The target is the Rap1a immunity protein domain-containing protein.

Target sequence: MVHVAPHPSVHMHRLLRWLALVTLCATSATASARAPEPWELSGRKLIDAGLDGSLAPEITAPEQREFKVLVSASRAGAYLLGVASASYRTGWCMPAGSTGTPDLQAVIADIGALPDTRQDQAAPDLIVQALAKRYPCSGSDKSTRTGSGNSPNTAKP

Starting binder: MDIGYKIMLDEFFEGYKEYADFVLKENGDTPNTRKYLARVVRAAKDIYQSQLEHIKLSPERRELAKELVEKLQALIEELEKGAQ

Every structure and binding effect here is a computed prediction, not an experimental finding.

If Y36R and R39K were made in the binder's second helix, would binding suffer? Tyr36 rests against the target's Ile47, Ala109 and Gly112, while Arg39 forms a salt bridge with its Asp48, leans on Leu51 and sits near the like-charged Arg44. Yes, predicted binding suffers badly, and the variant cannot be placed reliably. A charge probably suits Tyr36's nonpolar patch poorly, though lysine's shorter reach could also matter.

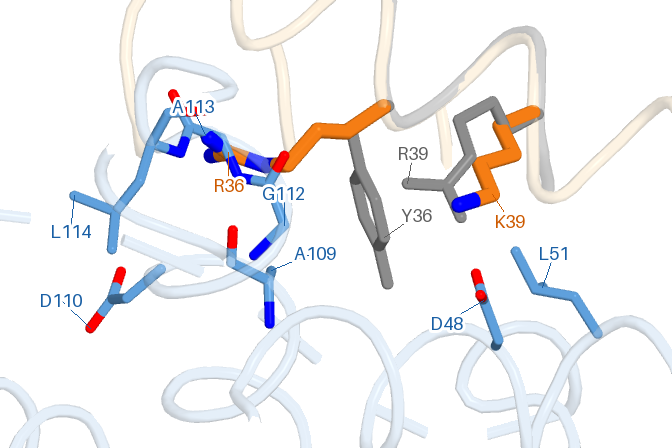
Y36R and R39K overlaid on the parent's pose near the target's Asp48, Leu51 and Ala109, with old side chains gray, new ones orange and target residues blue. Each close-up shows one of several predicted models, with close polar atoms joined by dashes; the text goes by what most predictions agree on, which may be fewer bonds.

If we swap in E26D, N32D and E77D, does the binder hold on any differently? Glu26, in the first helix, pairs with the target's Arg134; Asn32, in the second, touches its Ala113; Glu77, in the third, has no lasting contact. Not really: predicted binding is about the same, so the parent sequence stays. In a shifted pose, Asp26 keeps the salt bridge but nears the target's negative Asp110, Asp32 moves to Leu114, and Arg39 gains a hydrogen bond to Gln119. Gains and costs may cancel.

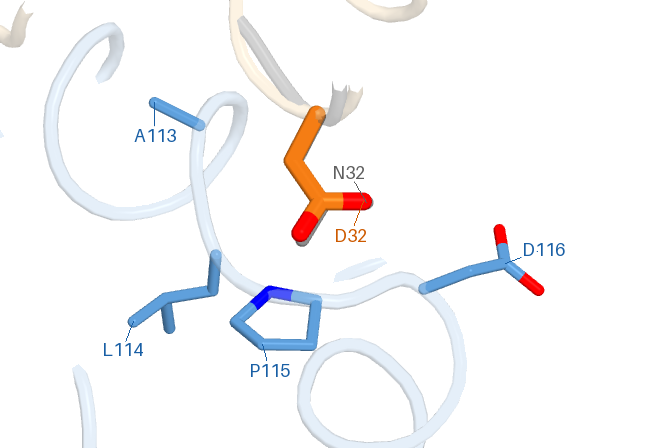
N32D in the new pose, old binder overlaid, beside the target's Ala113, Leu114 and Asp116.

Would Y19V, E26T and D46Q disrupt binding? The binder's Tyr19, in the first helix, lies against the target's Ala5, Glu26 pairs with Arg134, and Asp46, in the second helix, grazes Arg65. Yes, the predicted disruption is severe. The binder shifts, with Val19 only brushing the target's Gln105, Thr26 finding no regular partner and Gln46 still grazing Arg65. Losing both a broad ring and a salt bridge probably loosens the first helix's grip.

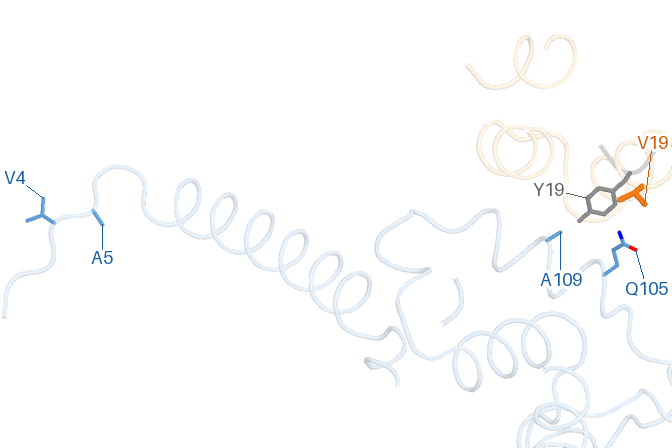
Y19V near the target's Val4, Ala5 and Gln105.

If E26K, N32L and Y36D were made, would binding suffer? These replace the binder's partners for the target's Arg134, its Ala113 and its patch around Ile47, respectively. Yes, predicted binding falls sharply, with no dependable pose. Lysine would face a positive arginine and aspartate would put a charge on a nonpolar surface, so either could be responsible.

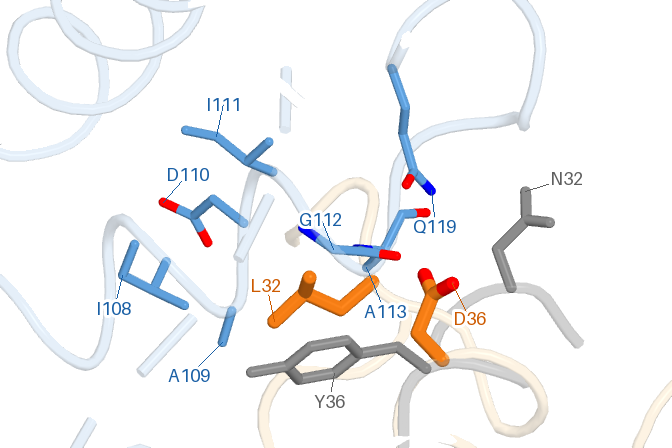
Y36D and N32L overlaid on the parent's pose near the target's Ala109, Gly112 and Ala113.

With F22L, E26R and T33I, does the binder hold on any differently? Its Phe22 and Thr33 lightly touch the target's Asp103 and Ala113, respectively, and Glu26 bridges to Arg134. Yes, it is predicted to lose much of its hold. The pose moves: Arg26 pairs with the target's Asp103, Ile33 meets its Thr23, and Leu22 has no persistent contact. A new salt bridge apparently need not repay the loss of the old arrangement.

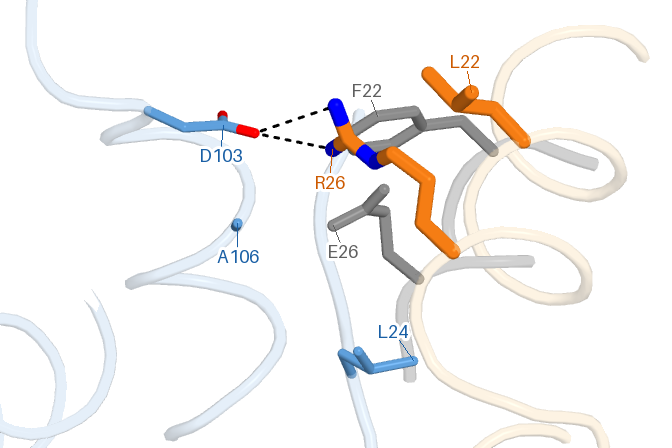
E26R and F22L in the new pose, old binder overlaid, near the target's Leu24, Asp103 and Ala106.

Would T33S, Y36H and A43K, all in the binder's second helix, disrupt binding? Thr33 skims the target's Ala113, Tyr36 covers the Ile47 patch, and Ala43 sits against Leu51. Yes, modelled binding is far weaker, and no pose can be trusted. Histidine is smaller and more polar than tyrosine, and lysine brings bulk and charge to a leucine, so both may spoil nonpolar packing.

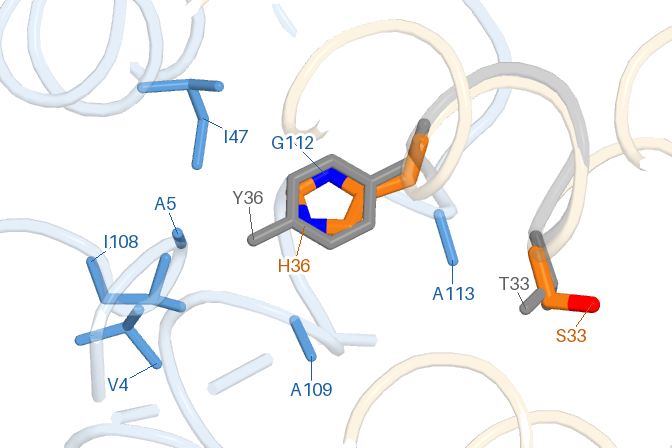
Y36H and T33S overlaid on the parent's pose near the target's Ile47, Ala109 and Ala113.

If D21R, E26D and E70A were made, would binding suffer? The binder's Asp21, in the first helix, and Glu70, in the third, have no stable target contact, while Glu26 pairs with the target's Arg134. No, predicted binding actually improves, and this variant becomes the parent sequence. Arg21 and Ala70 remain unengaged, and Asp26 keeps the bridge despite the target's nearby Asp110. The binder's Tyr19, Asn27 and Asn32 gain contacts with the target's Gln105, Ala113 and Leu114, respectively. The shorter acid may let the helices settle closer, but E26D also appeared in a neutral step, so it cannot claim the credit alone.

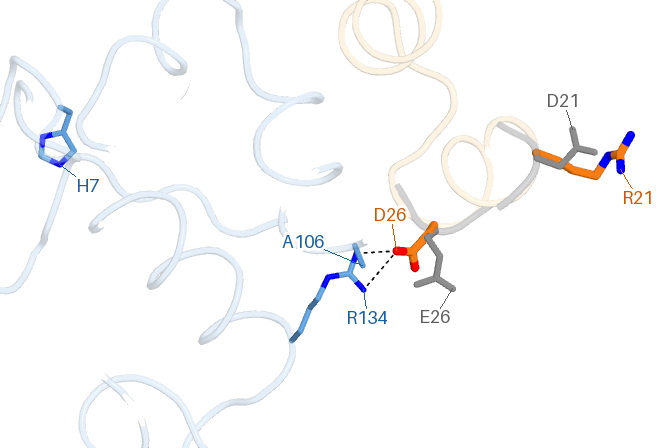
E26D and D21R with the target's His7, Ala106 and Arg134.

If we swap in A43Y and Q51H, does the binder hold on differently? Along its second helix, Ala43 touches the target's Leu51, and Gln51 hydrogen-bonds to the target's Glu66. Yes, the predicted hold weakens. Tyr43 reaches both Leu51 and Val69 on the target and His51 keeps the hydrogen bond, but the pose shifts. The large ring may push the helix out of place, so more contact need not mean a better fit.

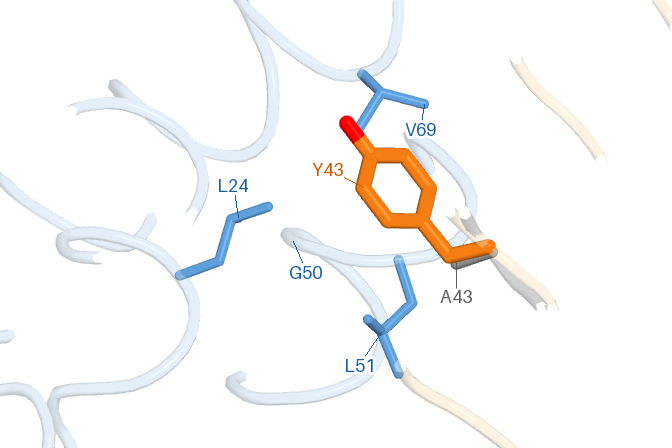
A43Y in the new pose, old binder overlaid, near the target's Leu51 and Val69.

Would N32V, S50E and I55T disrupt binding? The binder's Asn32 touches the target's Ala113 and Leu114. Ser50, in the second helix, hydrogen-bonds to the backbone of the target's Pro62 and rests on Arg65, and Ile55, in the following loop, brushes Glu63. Yes, predicted binding drops steeply. In an altered pose, Val32 keeps only Ala113, Glu50 keeps only Arg65, and Thr55 settles against Glu63. The lost backbone bond is a plausible cause, since glutamate cannot donate a hydrogen bond as serine does.

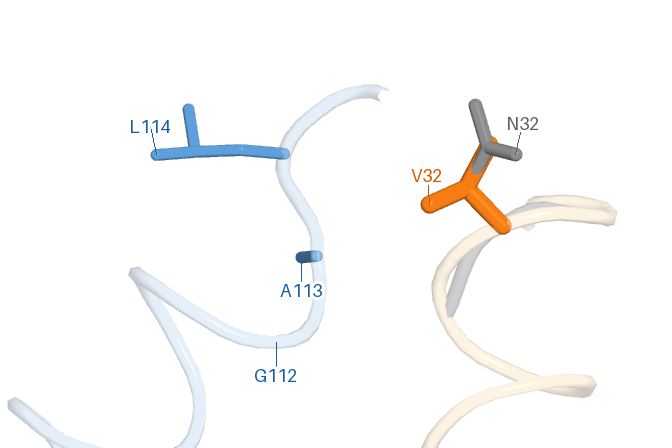
N32V in the new pose, old binder overlaid, beside the target's Gly112, Ala113 and Leu114.

If N32D and V40F were made, would binding suffer? The binder's Asn32 lies against the target's Ala113 and Leu114, and Val40, in the second helix, against its Leu51. Yes, the predicted loss is large, leaving no credible pose. N32D was tolerated in an earlier combination, so suspicion falls on phenylalanine, which may be too bulky for valine's place.

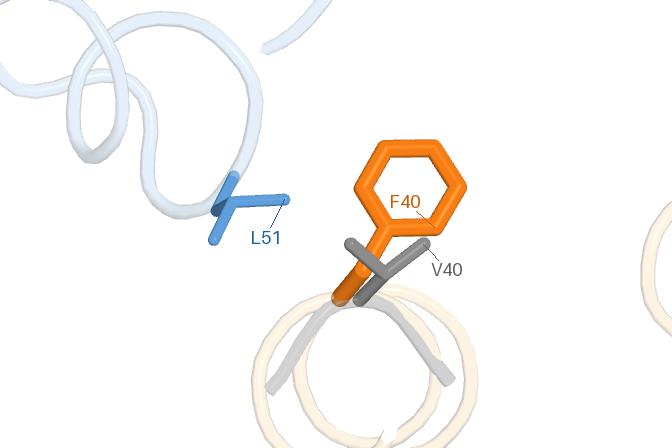
V40F overlaid on the parent's pose beside the target's Leu51.

With D26E, S50A and H54N, does the binder hold on any differently? Its Asp26 bridges to the target's Arg134, Ser50 bonds to the Pro62 backbone, and His54, late in the second helix, lies over Pro62 and Glu63. Yes, the modelled hold is weaker. The pose shifts, Glu26 keeps the bridge while escaping the target's Asp110, and Asn54 retains both neighbours. Ala50 still touches Arg65 but has no hydroxyl for the backbone bond, which may explain part of the decline.

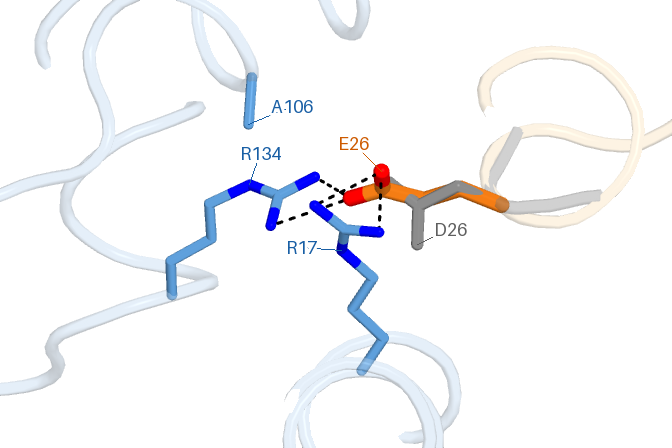
D26E in the new pose, old binder overlaid, near the target's Ala106 and Arg134.

Would E18Q, N32D and S58T disrupt binding? The binder's Glu18, in the first helix, and Ser58, in a loop, make no regular target contact, while Asn32 touches the target's Ala113 and Leu114. Yes, predicted binding declines. Gln18 and Thr58 stay unengaged, and Asp32 keeps only Leu114 as the binder moves. Losing Ala113 may matter, but the same loss came in a neutral step, so the contacts do not fully explain this result.

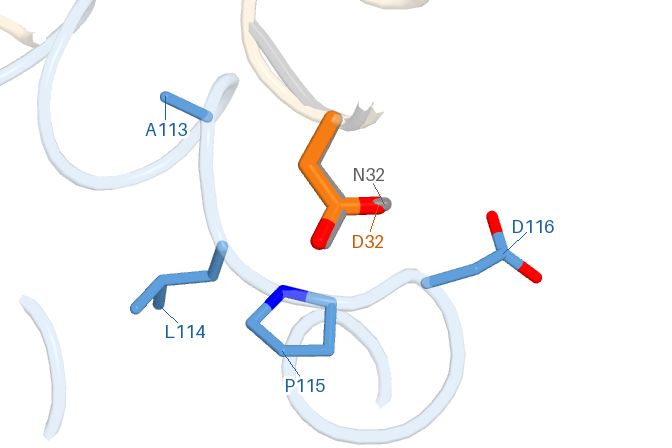
N32D beside the target's Ala113, Leu114 and Asp116.

If Y19H, N32F and R39F were made, would binding suffer? The binder's Tyr19 rests on the target's Gln105 and Asn32 on Ala113 and Leu114. Arg39 touches Leu51, pairs with Asp48 and, in this parent sequence, hydrogen-bonds to Gln119. Yes, predicted binding is much poorer, and the pose is unresolved. Phenylalanine can replace neither of arginine's polar links, although the other edits may add to the damage.

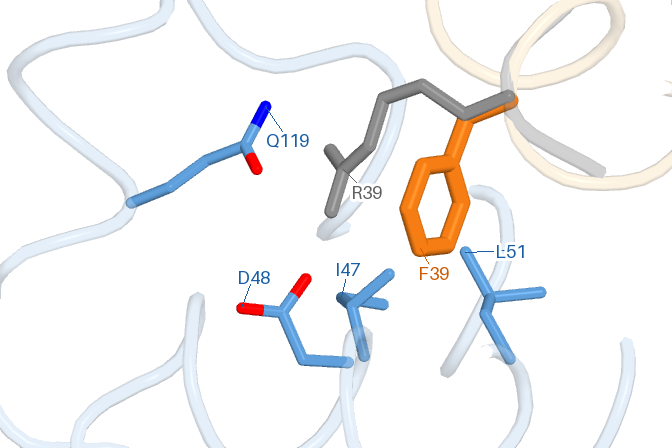
R39F overlaid on the parent's pose near the target's Asp48, Leu51 and Gln119.

If we combine R39F with A43V and I55G, does the binder hold on differently? Arg39 engages the target's Asp48, Leu51 and Gln119, Ala43 shares Leu51, and Ile55 skims Glu63. Yes, the predicted hold is far weaker, with no convincing placement. The edit shared with the previous step points toward Arg39's polar links, though valine could also crowd the target's Leu51.

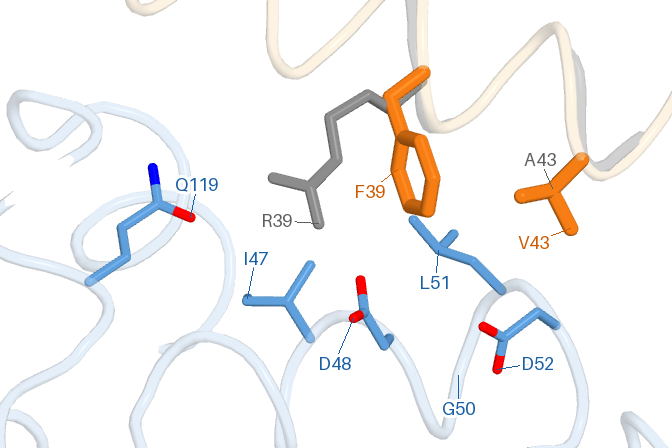
R39F and A43V overlaid on the parent's pose near the target's Asp48, Leu51 and Gln119.

Would V23A, R39E and Q51A disrupt binding? The binder's Val23, in the first helix, touches the target's Ala109, Arg39 pairs with Asp48, and Gln51 bonds to Glu66. Yes, computed binding falls a long way, and the binder has no well-defined position. Glutamate would probably repel the target's Asp48, while the alanines give up some packing and a hydrogen bond.

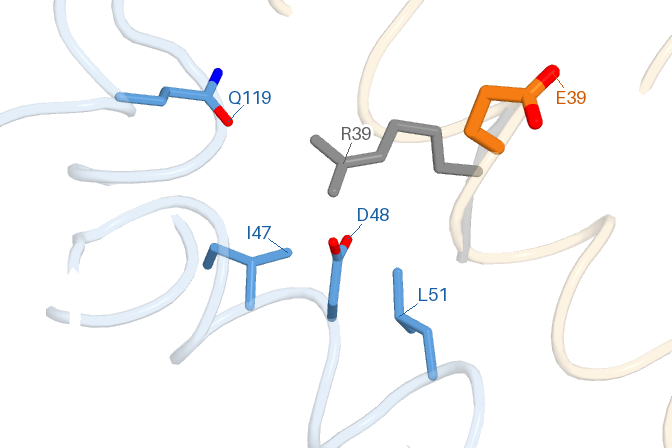
R39E overlaid on the parent's pose near the target's Asp48, Leu51 and Gln119.

If N32Q and S50V were made, would binding suffer? The binder's Asn32 touches the target's Ala113 and Leu114, and Ser50 engages Arg65 and the Pro62 backbone. Yes, predicted binding weakens. Gln32 keeps only Leu114, Val50 keeps only Arg65, and the binder's Tyr19 leaves the target's Gln105. Like glutamate and alanine before it, valine forfeits serine's hydrogen bond, suggesting that the hydroxyl matters.

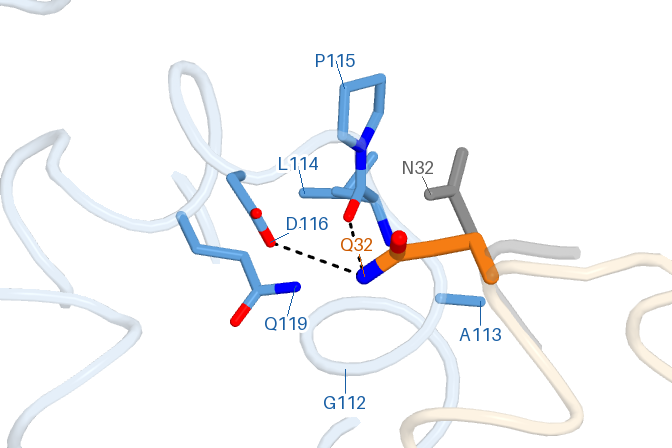
N32Q beside the target's Ala113, Leu114 and Asp116.

If we swap in Q51K and I55L, does the binder hold on any differently? Its Gln51 hydrogen-bonds to the target's Glu66, and Ile55 just reaches Glu63. Yes, it is predicted to hold on better, and both edits enter the parent sequence. Lys51 makes a salt bridge with Glu66, while Leu55 touches Glu63 as lightly as before. A positive charge suits this acidic stretch, making lysine the likelier contributor, though neither edit is tested alone.

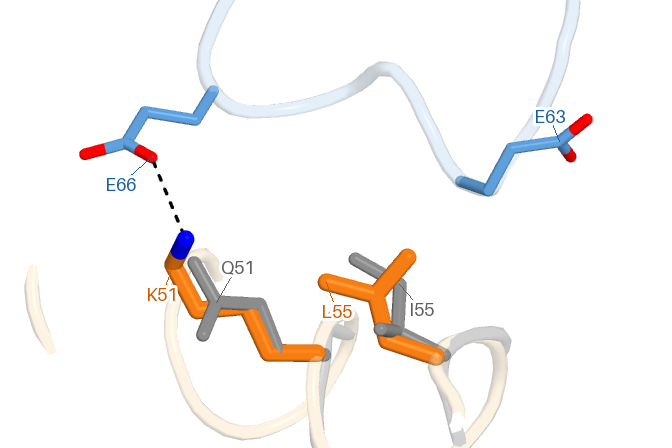
Q51K and I55L with the target's Glu63 and Glu66.

Would D46E and H54R disrupt binding? The binder's Asp46 now forms a salt bridge with the target's Arg65, and His54 covers its Pro62 and Glu63. Yes, modelled binding is weaker. Both new residues keep those partners, but the binder's Ser50 loses Arg65 and the Pro62 backbone, and Arg39 loses Gln119. Longer side chains may unseat the helix, even where their charges look suitable.

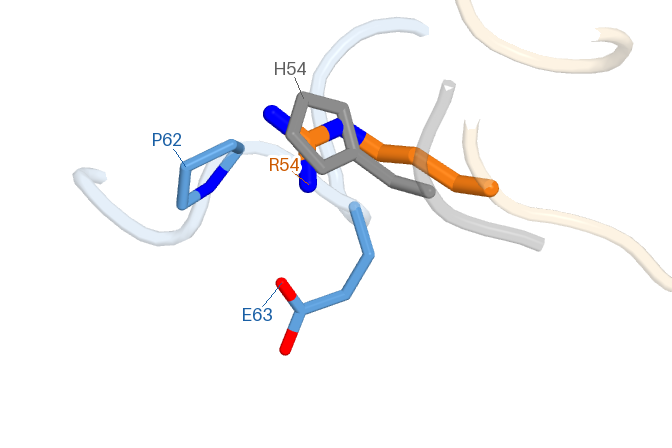
H54R beside the target's Pro62 and Glu63.

The best design carries D21R, E26D, E70A, Q51K and I55L. It is predicted to bind far better than the starting binder, with a confidently modelled interface.

Final binder: MDIGYKIMLDEFFEGYKEYARFVLKDNGDTPNTRKYLARVVRAAKDIYQSKLEHLKLSPERRELAKELVAKLQALIEELEKGAQ

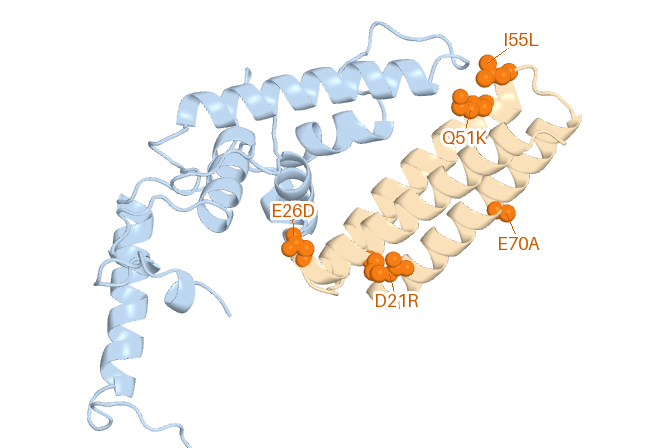
The final complex, with the target pale blue, the binder pale orange and side chains that differ from the start as orange spheres.

So what does this target want from a binder? Edits came in groups, so each preference is an inference. Along the second helix, the predictions favor Tyr36 over the target's Ile47, Ala109 and Gly112, compact Val40 and Ala43 against its Leu51, and Arg39 reaching its Asp48 and Gln119. Farther along, they favor Asp46 for the target's Arg65, Ser50's hydroxyl for the Pro62 backbone, positive Lys51 beside nonpolar Ile47 for Glu66, and His54 over Pro62 and Glu63.

At the other end, they favor an acid at binder position 26 for the target's Arg134, Tyr19 against Gln105, Val23 against Ala109, Asn27 hydrogen-bonding to Asp110, and Asn32 against Ala113 and Leu114. They disfavor reversing the charge at binder position 26 or 39, putting a charge at 36, adding bulk at 40 or 43, and giving up the hydroxyl at 50.